Target, an asparagine--tRNA ligase: MGDVFCICPSFRAEKSLTRRHLSEYTHIEGELDFITFEDLLNHIELILTRVIEHTLSDPIIAGYIKALNPDFQRPSTPFKRLRYADAITWLNEHNILNEDVEEGEEPRPHVFGDDIAEAAERKMVDTMNVPVLLTHFPHEIKSFYMPRDPEDNRVTESVDVLMPGVGEIVGGSMRMSNVDDLLDGFKRHGIPTESYYWYIDQRKYGTSPHGGYGMGLERLLAWLCGRYTVRECCLYPRFMGRATP

Starting design, a 72-residue minibinder: GAEEVRILWGTHQFYLRAFFEFFEEEIERQGIGAEERKAELRRQYEAADAVATPIWEEELREAEEEDAAANQ

The site is largely hydrophobic, spanning target strands (F5, I7, P9, I28) and helices (I47, V51, Y64, L68, L217, L221). Binder helix 1 makes most of the contacts, and helix 2 supplies the rest. All structures and binding outcomes here are computed, and none has been measured.

## Mutant 1: position 19

F to W at position 19 enlarges a helix 1 ring lying among target I28, I47, V51, M215, L217 and L220. The change is predicted to be neutral for binding. Tryptophan keeps all these neighbours except L220, suggesting that the pocket tolerates extra bulk without rewarding it. The start remains the running best.

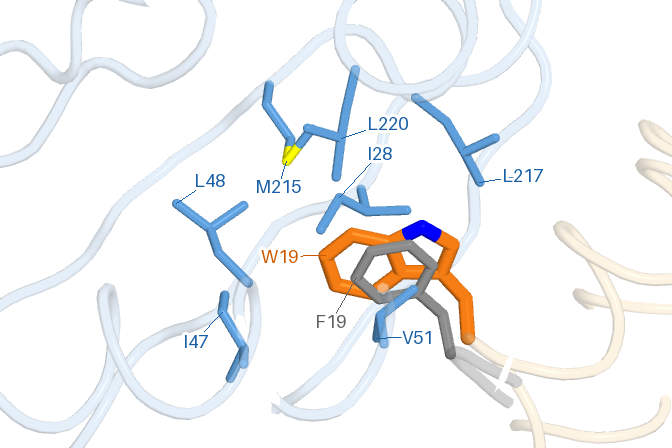
F to W at position 19, old side chain gray and new orange, with target residues including I28, I47 and M215 in blue. Throughout, dashed lines are the polar contacts of just the one model drawn; a bond that most other predictions lack is treated as absent in the text.

## Mutant 2: position 37

R to E at position 37 reverses the charge of a helix 2 residue hydrogen-bonded to the target D3 backbone. Predicted recognition of the target is intact. Glutamate only grazes D3, so arginine's bond appears dispensable.

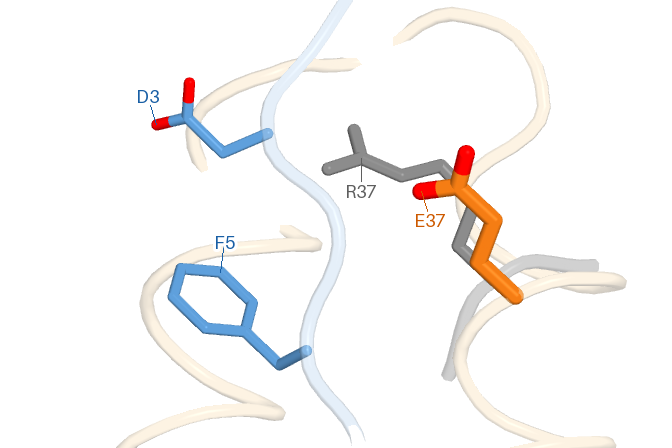
R to E at position 37, beside target D3 and F5.

## Mutant 3: position 51

V to I at position 51 lengthens a helix 2 side chain resting on target P9. The modelled complex is likely no different in strength from the running best. Isoleucine meets the same proline, and its extra carbon finds no new partner.

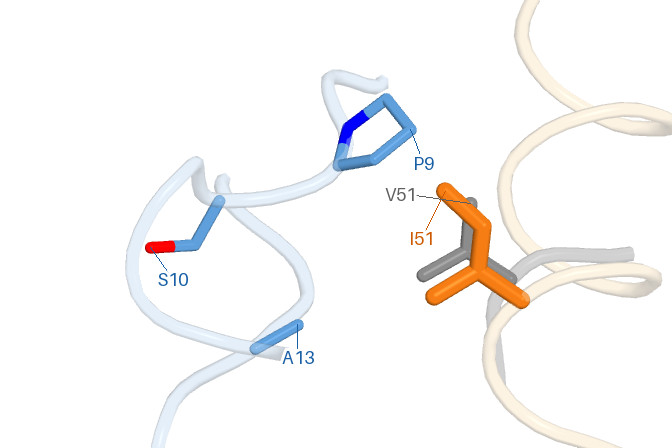
V to I at position 51, near target P9, S10 and A13.

## Mutant 4: position 16

L to Y at position 16 replaces a helix 1 leucine touching target L217. Against the running best, the predicted hold is looser. Tyrosine still reaches L217, but the binder shifts, and its H12 loses packing against target L217 and E218. The ring may be too bulky here.

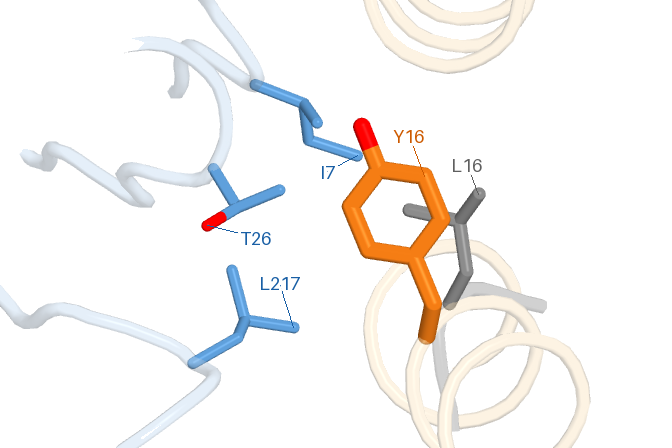
L to Y at position 16, with target I7, T26 and L217.

## Mutant 5: position 56

W to L at position 56 removes a helix 2 ring that leans on target L221. Computed binding worsens. Leucine contacts target L235 instead, and the salt bridge from binder E25 to target R50 disappears. Tryptophan's reach probably matters for covering L221.

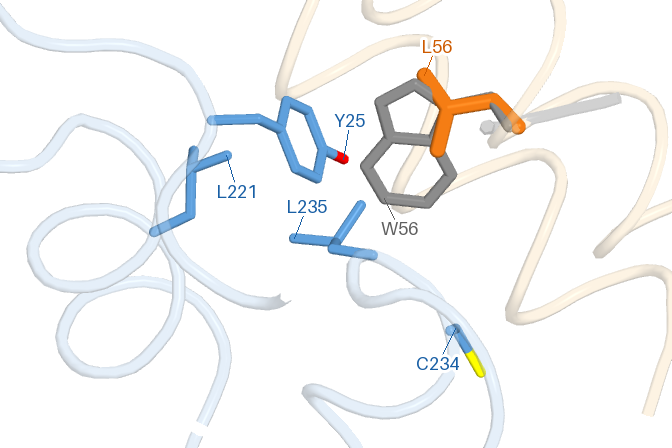
W to L at position 56, with target Y25, L221 and L235.

## Mutant 6: position 23

F to T at position 23 alters a helix 1 residue nestled against target F5, I7, I28 and I47. The substitution is predicted to hurt binding severely. Of those four, threonine retains only F5. A short, polar side chain likely leaves this hydrophobic pocket unfilled.

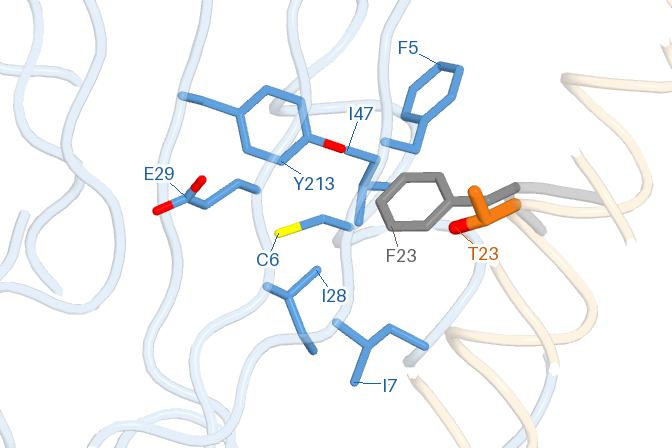
F to T at position 23, among target F5, I7, I28 and I47.

## Mutant 7: position 59

E to D at position 59 shortens a helix 2 residue with no persistent target contact. Recognition is expected to be intact. Aspartate just brushes target C234, consistent with a peripheral position.

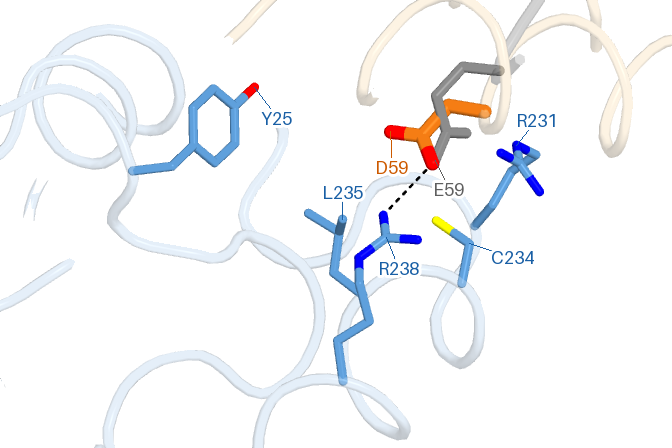
E to D at position 59, near target R231, C234 and R238.

## Mutant 8: position 44

Q to Y at position 44 replaces a helix 2 glutamine that touches target C6 and I7 and hydrogen-bonds to the I7 backbone. The modelled complex is likely looser than with the running best. Tyrosine trades those contacts for target F11, and the binder shifts. A slim amide seems better suited to this strand's backbone than a large ring.

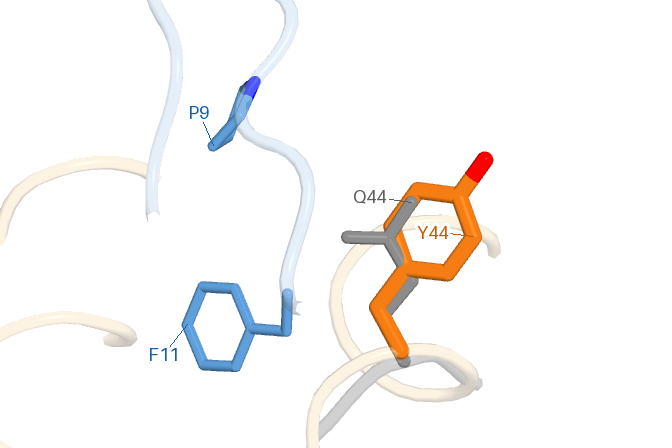
Q to Y at position 44, with the old binder laid onto the new pose near target P9 and F11.

## Mutant 9: position 10

G to A at position 10 adds a methyl group where helix 1 skims target I61. The predicted hold on the target is firmer. Alanine makes only glancing contact with target I61 and Y64, so packing explains little, and its greater helix propensity may be the reason. This mutant becomes the running best.

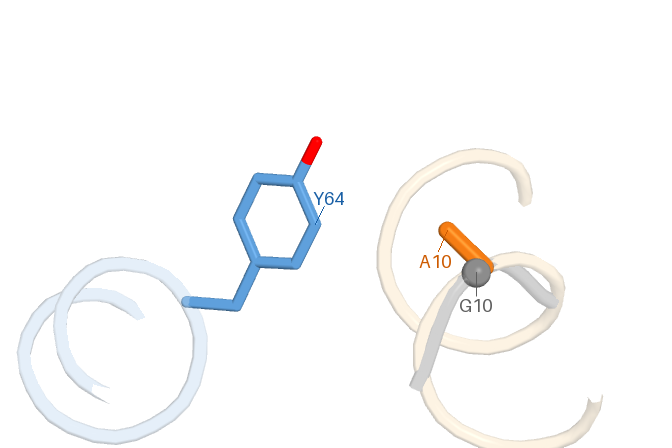
G to A at position 10, beside target Y64.

## Mutant 10: position 23

F to M at position 23 swaps out the ring that, in the running best, contacts target F5, I7 and I28. Predicted binding holds. Methionine keeps all three contacts. Together with the threonine result, this suggests that hydrophobic bulk matters more than aromaticity. Phenylalanine stays.

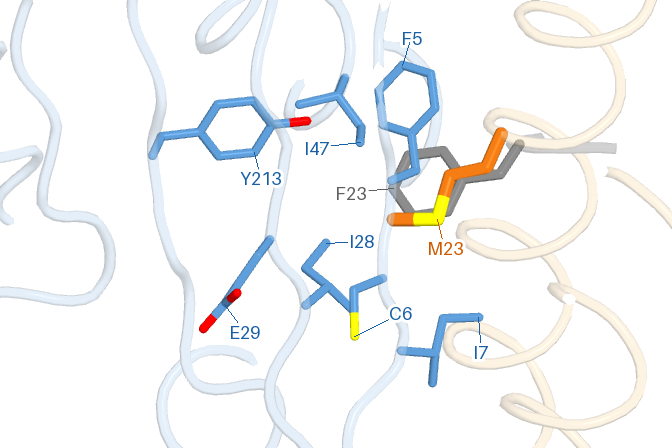
F to M at position 23, among target F5, I7 and I28.

## Mutant 11: position 30

Q to M at position 30 replaces a helix 1 amide hydrogen-bonded to target D3. The change is predicted to hurt binding. Methionine lies against D3 without that bond, and is probably a poor partner for an acidic residue.

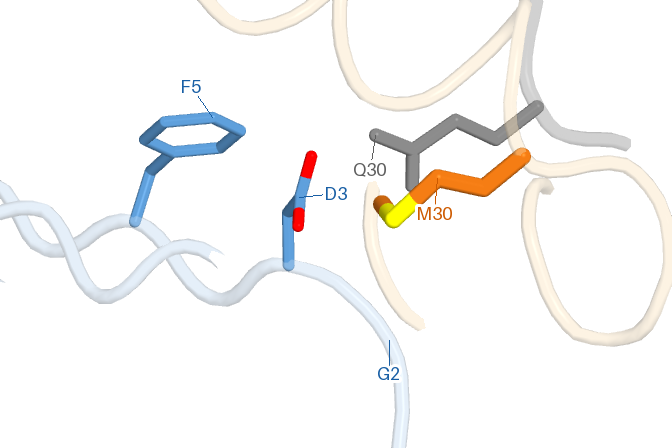
Q to M at position 30, with target G2, D3 and F5.

## Mutant 12: position 58

E to D at position 58 trims a helix 2 side chain in marginal contact with target R19. Modelled recognition is intact. Aspartate has no lasting target contact, so the original one likely contributes little.

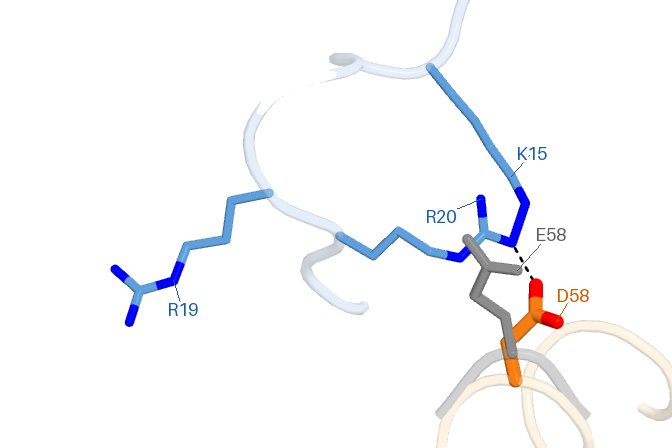
E to D at position 58, near target K15, R19 and R20.

## Mutant 13: position 37

R to Y at position 37 replaces the arginine bonded to the target D3 backbone. The complex is predicted to be looser than with the running best. Tyrosine touches target V4 and hydrogen-bonds to the target F5 backbone. Glutamate gives up the D3 bond without penalty, so the ring itself may fit poorly, though the contacts do not show how.

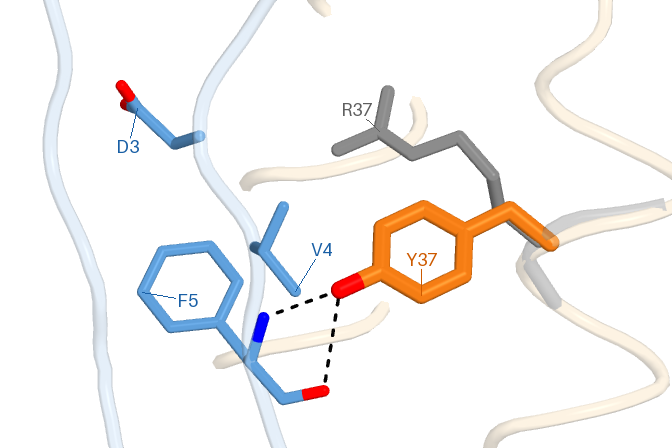
R to Y at position 37, beside target D3, V4 and F5.

## Mutant 14: position 48

A to G at position 48 removes a helix 2 methyl group lightly touching target I7, P9 and T26. The computed hold is looser. Glycine grazes only P9, binder H12 loses its contacts with target E218, and binder Q44 stops packing against target I7. A more flexible helix could account for these wider losses.

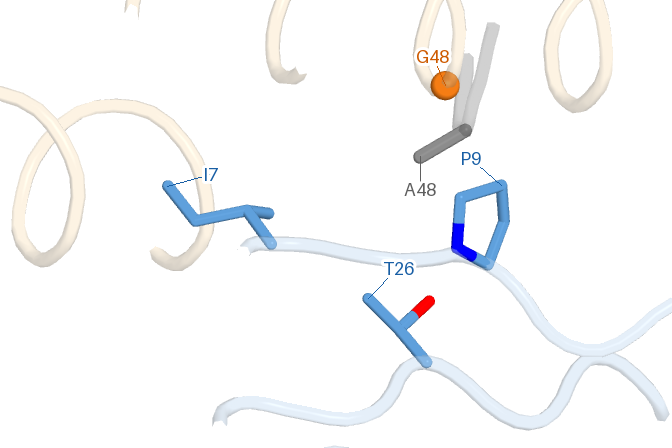
A to G at position 48, with target I7, P9 and T26.

## Mutant 15: position 22

F to S at position 22 removes a helix 1 ring lying across target I47 and R50. Predicted binding worsens. Serine still touches R50 and hydrogen-bonds to it through the binder backbone, but loses I47. The bond apparently cannot replace the hydrophobic cover.

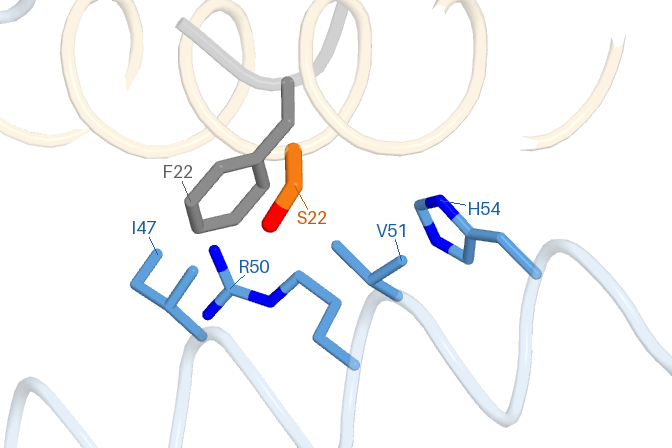
F to S at position 22, with target I47, R50, V51 and H54.

## Mutant 16: position 7

I to L at position 7 moves the branch point of a helix 1 side chain touching target Y64 and L68. The change is predicted to help binding. Leucine keeps both partners, and binder T11 gains contact with target I61. Leucine may sit more easily in the helix, although the contacts offer little explanation. The running best now carries A10 and L7.

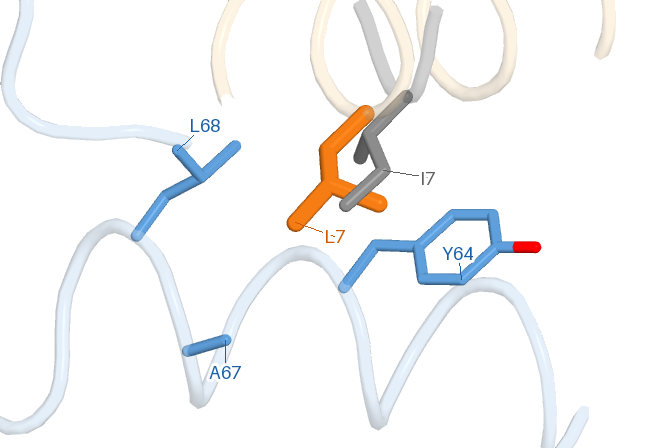
I to L at position 7, beside target Y64, A67 and L68.

## Mutant 17: position 15

Y to I at position 15 replaces a helix 1 tyrosine that sits among target L217, L220, L221 and L224 and hydrogen-bonds to the L217 and L221 backbones. Predicted recognition is better. Isoleucine gives up both bonds and L220 but keeps the other leucines, while binder H12 gains contact with target L217. A compact aliphatic group probably suits this leucine-rich patch better. I15 joins the running best.

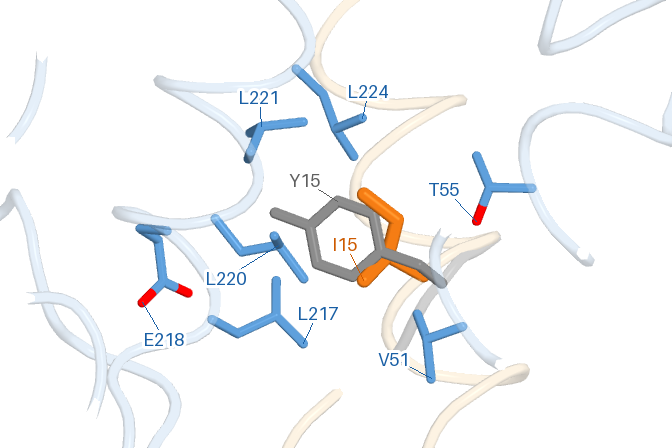
Y to I at position 15, among target L217, L220, L221 and L224.

## Mutant 18: position 7

L to I at position 7 restores the starting residue where leucine touches target Y64 and L68. The modelled complex is likely no tighter or looser than the running best. Isoleucine keeps both contacts, though binder T11 loses target I61 and C225. Leucine's earlier advantage may therefore depend on the surrounding sequence. L7 is retained.

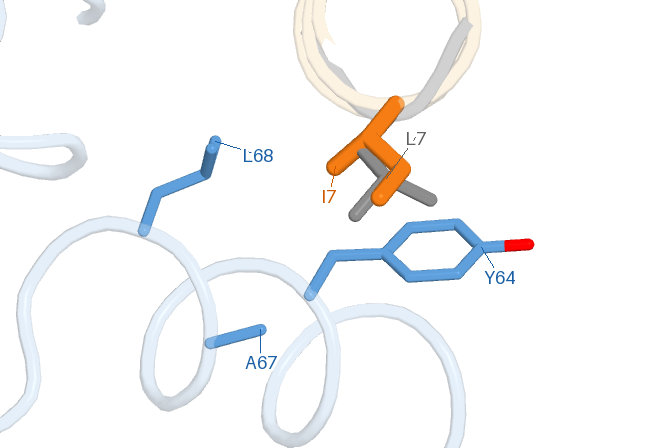
L to I at position 7, beside target Y64, A67 and L68.

## The overall best

Mutant 17 ranks highest, with predicted binding far better than the start and a confidently modelled interface. It carries I to L at position 7, G to A at position 10 and Y to I at position 15.

Final design: GAEEVRLLWATHQFILRAFFEFFEEEIERQGIGAEERKAELRRQYEAADAVATPIWEEELREAEEEDAAANQ

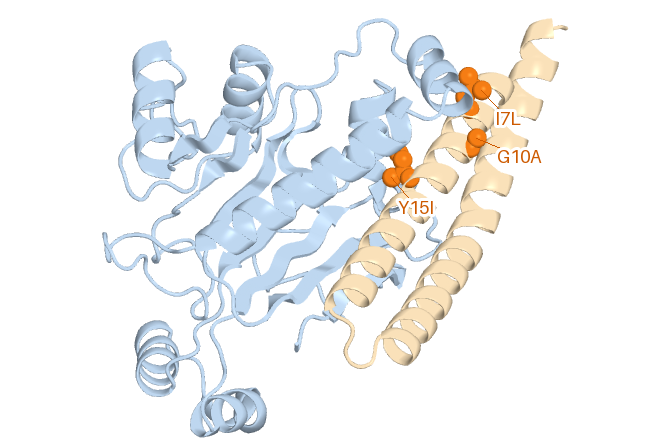
The final complex, target pale blue and binder pale orange, with side chains that differ from the start as orange spheres.

The predictions favor a continuous hydrophobic face on binder helix 1. That means F or W at 19, F at 22, and F or M at 23 over the target surface around I7, I28 and I47. They favor aliphatic residues over tyrosine at 15 and 16, against target L217, and L or I at 7, against target Y64 and L68. On helix 2, W is preferred to L at 56, by target L221.

Around this core, they favor glutamines at binder positions 30 and 44, which hydrogen-bond to target D3 and the I7 backbone. Binder positions 51, 58 and 59 tolerate conservative substitutions. The predictions argue against small polar residues at 22 and 23, tyrosine at 37 and 44, and glycine in place of alanine at helical positions 10 and 48.